# Designing a minibinder against gluconokinase

How can a small helical protein fit a surface that mixes positive charges, negative charges and greasy patches? This site on an alphaproteobacterial gluconokinase has all three, and any charge buried there needs a partner to repay the loss of water.

Target sequence: MSGAVPRAIVVMGPSGCGKTTLAHALANALGWTFIEGDELHPPANRARMAAGIALSDHDREPFLDAVGDALVASPRGAVASCSALKRSYRDRLRARVGNVLFVLPMLDRSGLEQRMTSRPGHFMPVSLLESQLATLEAPTGEENACLLDGHLSGAQQVSQVLQELAACKAKNS

Starting binder, 82 residues: MDRIEQIARLVEFADNGPDPAVVERLLRAARREFPDRRGDEINDAIDIFYAAADHPDVVPGPDDPDAIRREVVRRIVRLLRQ

Predicted structure:
């Protein structure tokens, strides 16, 4: 797929898949910058989301551009957390960044529900989960992407991503 | 008074429901303060809060976006007080 070793990783996926935790762990393991994508929404988007008002694809464009710019600005490398559920969002990031690896922790509906409800008290946004899963366009073989078993421990998930990067490096040496 | 506790009280005791701007400040502060095991629970709750904005037409009931947002805030406040 890619000839060069990526210096940008986006941990993508629906709510509850562990994006932020994995992205932070990967950045630490690599010595790269961690970027929390949610914090890069322009103020208007954050106000809409806080008020429960949906964002359009157009509203997301400056947000995606800001995420891409932050990834590029990190010369050592960066890992961002960003849901990036649609192929078009990932294409916009890829166009801005170039060589980026998308990482998707794979959990089916029951795994995501279990992960969200395993804590004290029942917390079950079933309709939101269904909508997010319906929106998710999983990366295809044409995309530079790593699909992880979401049931693995965080350390195992990090290890698999590092193996993917090492395999890419070996191809280019 | 702790800044996080001040924000939590503004959210908890709002007569007409919490001001969205105050809720956003709570969520950002919570994410920064708890990177450990409770950080996973907080990160998941924050993800759910923002995902609710993408699905505003949920039928009234336990999956109502406003009810989901209130439950997320209640859970975060509880976690922050532990």
């Amino acid at each position: 797929m890619s000839g060069a070793v990526p210096r940008a990783i986006v941990v993508m996926g629906p709510s509850g898949c562990g994006k932020t935790t994995l992205a932070h762990a990967l950045a630490n393991a690599l010595g790269w910058t961690f970027i929390e994508g949610d914090e890069l929404h322009p103020p208007a988007n954050r106000a809409r989301m806080a008020a429960g008002i949906a964002l359009s694809d157009h509203d997301r464009e400056p947000f995606l551009d800001a995420v891409g710019d932050a990834l590029v600005a990190s010369p050592r490398g960066a890992v961002a957390s960003c849901s990036a559920l649609k192929r078009s969002y990932r294409d916009r990031l890829r166009a801005r960044v170039g060589n980026v690896l998308f990482v998707l922790p794979m959990l089916d509906r029951s795994g995501l529900e279990q992960r969200m409800t395993s804590r004290p008290g029942h917390f079950m946004p079933v309709s939101l989960l269904e909508s997010q899963l319906a929106t998710l366009e999983a990366p295809t073989g044409e995309e530079n992407a790593c699909l992880l078993d979401g049931h693995l421990s965080g350390a195992q998930q990090v290890s698999q991503v590092l193996q993917e990067l090492a395999a890419c490096k070996a191809k280019n040496s | 008074m702790d800044r996080i506790e001040q924000i939590a009280r503004l959210v908890e005791f709002a007569d007409n429901g919490p001001d969205p701007a105050v809720v956003e400040r709570l969520l950002r502060a919570a994410r920064r303060e708890f990177p450990d095991r409770r950080g996973d629970e907080i990160n998941d709750a924050i993800d759910i809060f923002y995902a609710a904005a993408d699905h505003p037409d949920v039928v009234p009931g336990p999956d109502d976006p406003d009810a989901i947002r209130r439950e997320v805030v209640r859970r975060i406040v509880r976690l922050l007080r532990q």

Structures and outcomes alike are computed, each effect on binding being judged from a modelled interface rather than measured. Every round makes substitutions in the binder's parent sequence, the best so far, and is compared with it.

## Round 1: Glu24Met, Glu41Arg, Asp44His, Asp47Tyr

Glu24, Asp44 and Asp47 form salt bridges with target Arg46, Arg115 and Lys19, respectively, while Glu41 grazes target Arg119. What does replacing all four acids do?

Result: The predicted effect is negative, and the parent stays. No reliable binding pose emerges. Losing three salt bridges plausibly hurts, but no single substitution can be blamed.

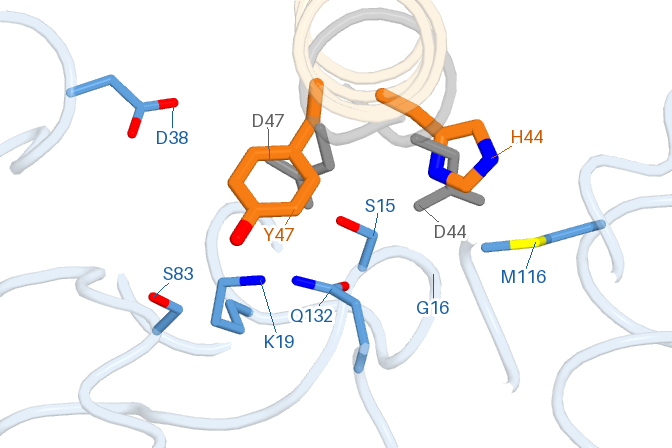
Asp47Tyr and Asp44His on the parent's pose near target Ser15, Lys19 and Met116, with old side chains gray, new ones orange and target residues blue. In every panel, a dashed line is a polar contact in that particular model; the discussion ignores those that don't recur across predictions.

## Round 2: Ile48Thr, Ala51Tyr

In helix 3, Ile48 rests against target Phe123, and Ala51 brushes target Ser15, Leu128 and Gln132. How do threonine and tyrosine fare here?

Result: The pair has a negative predicted effect and is dropped. The model cannot place the binder confidently. Threonine may weaken hydrophobic packing, or tyrosine may crowd the interface.

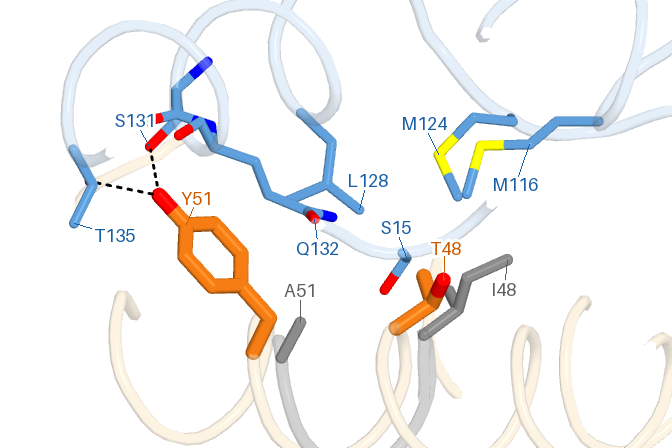
Ile48Thr and Ala51Tyr with target Ser15, Met124, Leu128 and Gln132.

## Round 3: Glu24Ile

Glu24, in helix 2, pairs with target Arg46. What happens with a branched hydrocarbon instead?

Result: The predicted effect is neutral, so the parent is retained. Ile24 finds no lasting partner, which suggests the salt bridge is dispensable.

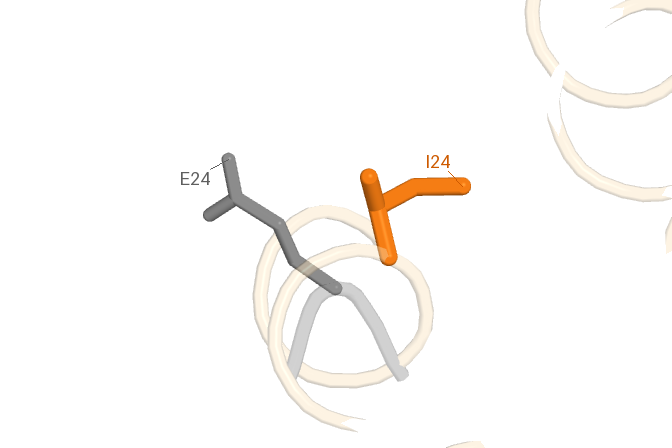
Glu24Ile, with the old binder laid onto the new pose and no target residue close enough to draw.

## Round 4: Val72Ala, Arg75Ser

Both helix 4 residues touch target Phe123, and Arg75 hydrogen-bonds to the backbone of target Gly121. What does shrinking them do?

Result: A positive predicted effect makes this the new parent. Ala72 still meets Phe123, and Ser75 keeps the hydrogen bond. Less bulk may let the helix settle against this target loop.

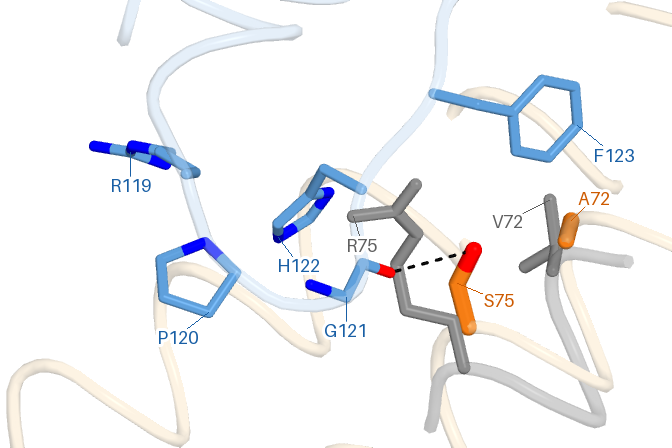
Arg75Ser and Val72Ala beside target Gly121, His122 and Phe123.

## Round 5: Arg37Ala

Arg37 sits in a binder loop without consistent target contact. Does trimming it matter?

Result: The predicted effect is strongly negative, and Arg37 stays. The variant has no dependable pose. Contacts do not explain this; arginine may support the binder's own shape.

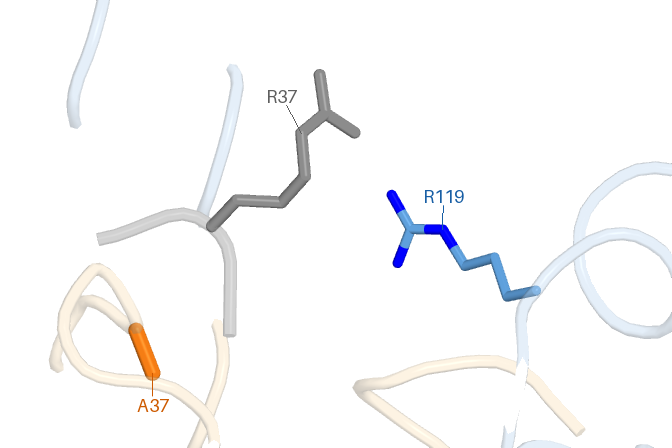
Arg37Ala on the parent's pose, with target Arg119.

## Round 6: Asp54Glu, His55Glu, Val59Phe, Glu71Gly

Asp54, ending helix 3, binds target Arg60 and the Leu55 backbone. In the following loop, His55 touches target Ser127 and Leu128, and Val59 skims Ser127. Glu71 in helix 4 meets target Phe123. What is the combined effect?

Result: It is predicted to be positive, and all four carry forward. Glu54 adds a hydrogen bond to target His41, while Glu55 joins it in pairing with Arg60 and bonds to target Ser131. Phe59 covers target Pro125 and Leu128; Gly71 hardly reaches Phe123. Better charge pairing and added hydrophobic contact may both contribute.

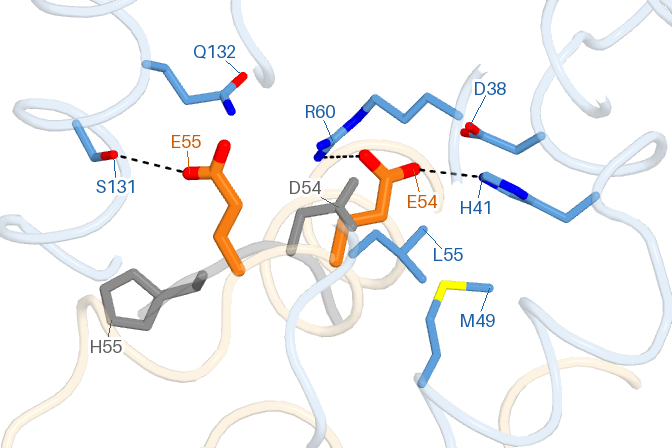
Asp54Glu and His55Glu near target His41, Leu55, Arg60 and Ser131, with the old binder laid onto the new pose.

## Round 7: Ala53Arg, Ile68Tyr

Ala53 in helix 3 contacts target Met49, and Ile68 in helix 4 lies against target Phe123 and Pro125. How do larger, more polar residues compare?

Result: The parent is kept, as the predicted effect is negative. Arg53 adds a hydrogen bond to the Met49 backbone, but Tyr68 loses Phe123. Either may be too bulky.

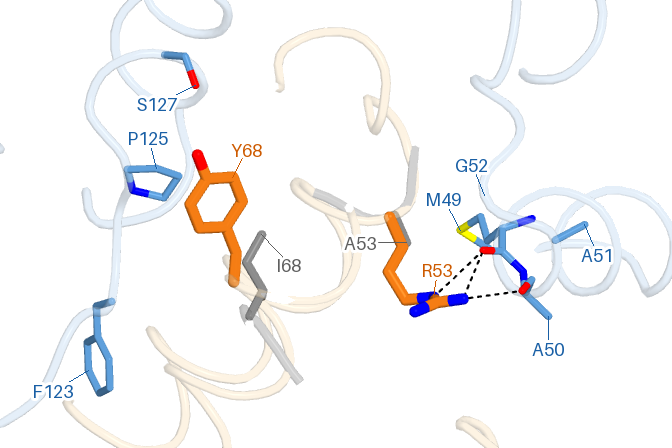
Ala53Arg and Ile68Tyr with target Met49, Phe123 and Pro125.

## Round 8: Glu24Lys, Arg28Ile

On helix 2, Glu24 pairs with target Arg46, and Arg28 with target Glu36 and Glu39. What follows from reversing one charge and removing the other?

Result: The predicted effect is sharply negative, and neither is adopted. Both new residues touch Glu39 without forming salt bridges. Since position 24 tolerated losing its acid, likelier causes are losing Arg28 or placing lysine near Arg46.

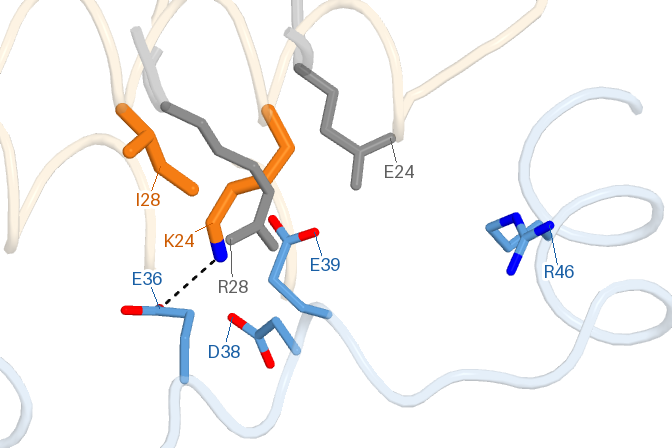
Glu24Lys and Arg28Ile with target Glu36, Glu39 and Arg46.

## Round 9: Glu24Met

Glu24 still forms its salt bridge with target Arg46. What does methionine do on its own?

Result: With a positive predicted effect, Met24 enters the parent sequence. It nestles against target Arg46 and Met49, apparently reaching surface that the shorter isoleucine misses. Round 1's other substitutions may have masked this benefit.

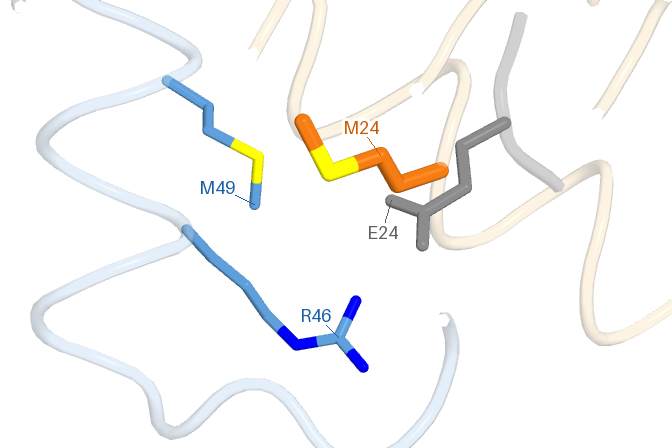
Glu24Met beside target Arg46 and Met49.

## Round 10: Ile68Leu

In the current parent, Ile68 touches target Pro125 and Leu128. How does its isomer compare?

Result: The predicted effect is large and negative, so isoleucine remains. Leu68 contacts target Phe123 and Pro125 but loses Leu128, and the distant salt bridge from binder Arg31 to target Asp38 disappears. Different branching may shift the whole binder.

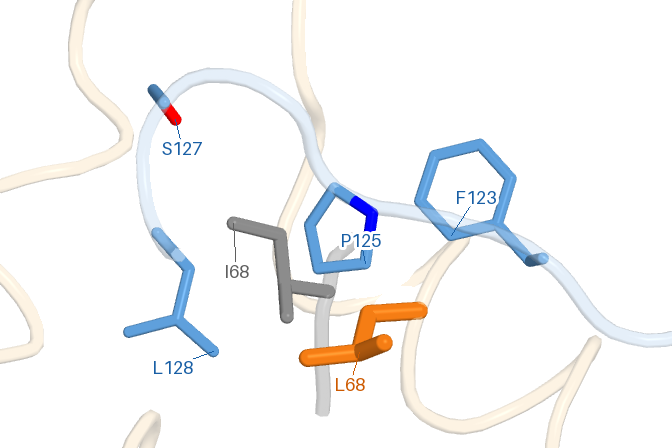
Ile68Leu with target Phe123, Pro125 and Leu128.

## Round 11: Pro20Val

Pro20 in helix 2 leans on target Ala50. What does valine change?

Result: Valine has a positive predicted effect and is carried forward. It contacts both Met49 and Ala50 of the target, probably covering this nonpolar patch more fully. Binder Asp64 and Ala67 also gain contact with target Phe123.

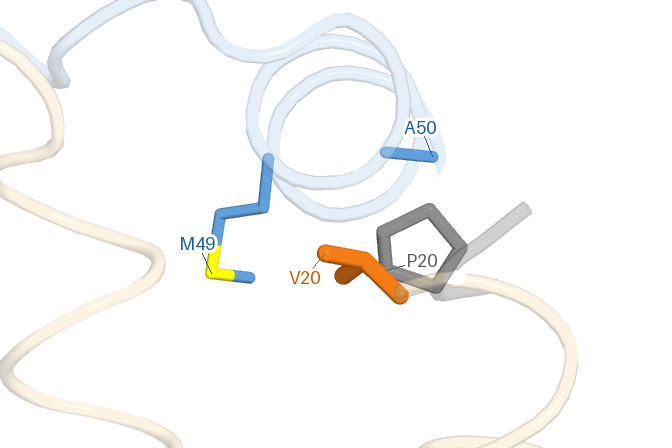
Pro20Val beside target Met49 and Ala50.

## Round 12: Arg28Glu, Asp40Leu, Glu41Ala, Phe59Met

Arg28 lies near the like-charged target Arg46. In helix 3, Asp40 binds target Thr21, Arg115 and Arg119, while Glu41 touches target Arg119 and His122. Phe59 covers target Pro125 and Leu128. How does this set fare?

Result: The predicted effect is strongly negative, leaving the parent unchanged. Glu28 pairs with Arg46 but approaches the acidic target Glu39. Leu40 and Ala41 scarcely reach the target, and Met59 loses Pro125. Losing Asp40's polar network is a plausible, though not isolated, cause.

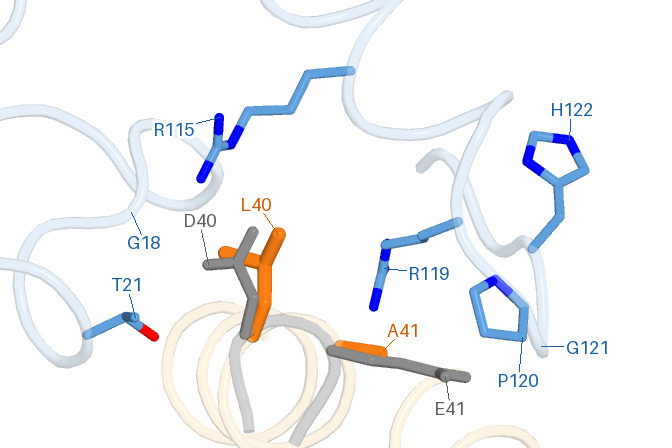
Asp40Leu and Glu41Ala near target Thr21, Arg115, Arg119 and His122.

## Round 13: Arg37Ala, Pro65Phe

Neither Arg37 in its loop nor Pro65 in helix 4 touches the target consistently. What happens when both change?

Result: The pair is discarded after a strongly negative predicted effect. No convincing pose is found. Arg37Ala behaved this way alone, so phenylalanine's own effect remains unknown.

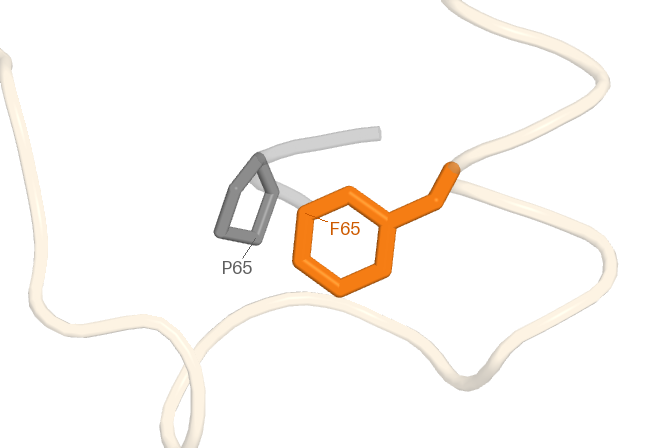
Pro65Phe on the parent's pose, with no target residue close enough to draw.

## Round 14: Pro35Ala, Asp36Asn

These loop residues also lack a regular target partner. What does replacing them do?

Result: The predicted effect is negative, and the parent stands. Neither new residue engages the target, yet binder Arg31 loses its salt bridges to target Glu36 and Asp38. The loop may help position helix 2.

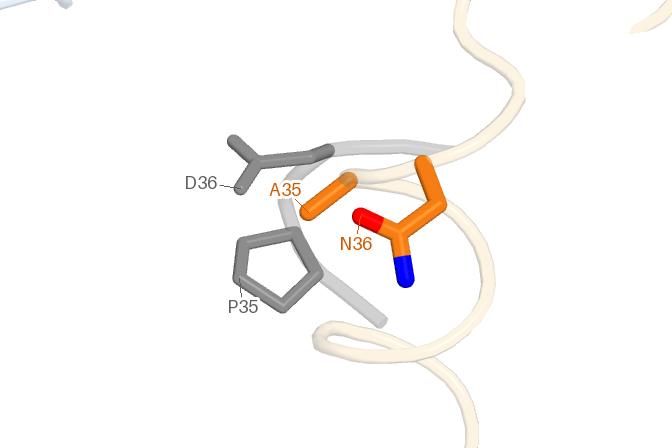
Pro35Ala and Asp36Asn, with no target residue close enough to draw.

## Round 15: Asp36Asn, Ala53Leu

Asp36 has no stable target contact, while Ala53 touches target Met49. What comes of an amide at one and a larger hydrophobe at the other?

Result: The predicted effect is heavily negative, and both are rejected. Leu53 still meets Met49, but binder Asp64 and Ala67 lose target Phe123. Added bulk may tilt the binder, although Asn36 could share responsibility.

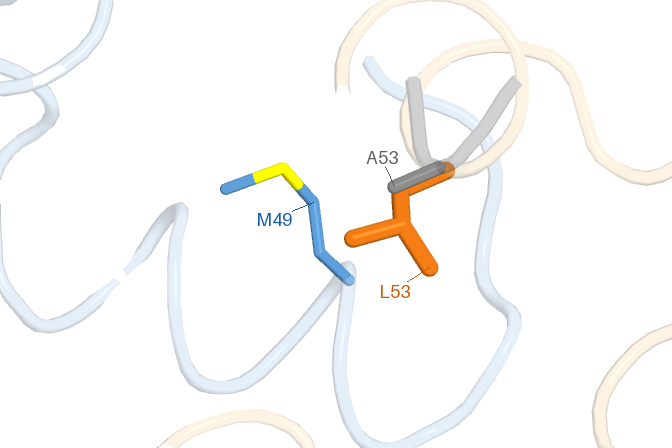
Ala53Leu beside target Met49.

## What this target wants from a binder

The best design, from round 11, is predicted to be far better than the start, with a confidently modelled interface.

Its sequence: MDRIEQIARLVEFADNGPDVAVVMRLLRAARREFPDRRGDEINDAIDIFYAAAEEPDVFPGPDDPDAIRRGAVRSIVRLLRQ

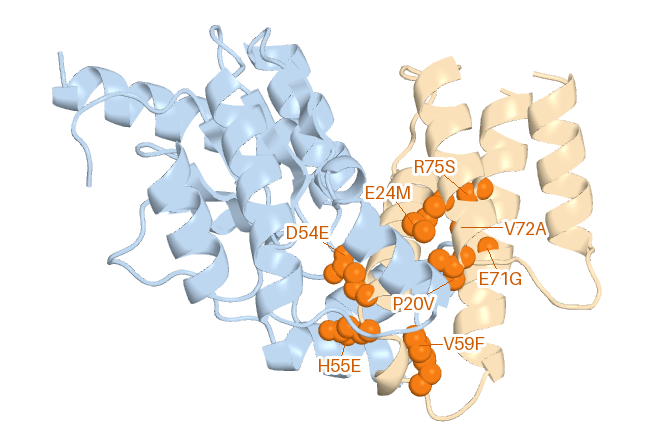
The final complex, with the target pale blue, the binder pale orange and side chains that differ from the start as orange spheres.

The predictions favor an acidic helix 3: Asp40 and Asp44 facing target Arg115 and Arg119, Asp47 facing target Lys19, and Glu54 facing target Arg60 and His41. Binder Arg31 complements target Glu36, Asp38 and Glu39.

Around these charges, they favor fitted hydrophobic side chains: Val20 against target Met49 and Ala50, Met24 along target Arg46, Phe59 over target Pro125 and Leu128, and isoleucine specifically at binder position 68, by target Phe123 and Pro125. Small residues suit binder positions 72 and 75, at least together.

Avoid Ile68Leu and Arg37Ala, each costly alone in the predictions. Evidence from combined substitutions also cautions against stripping helix 3's acids, replacing Arg28, enlarging Ala51 or Ala53, and altering binder loop residues 35 and 36.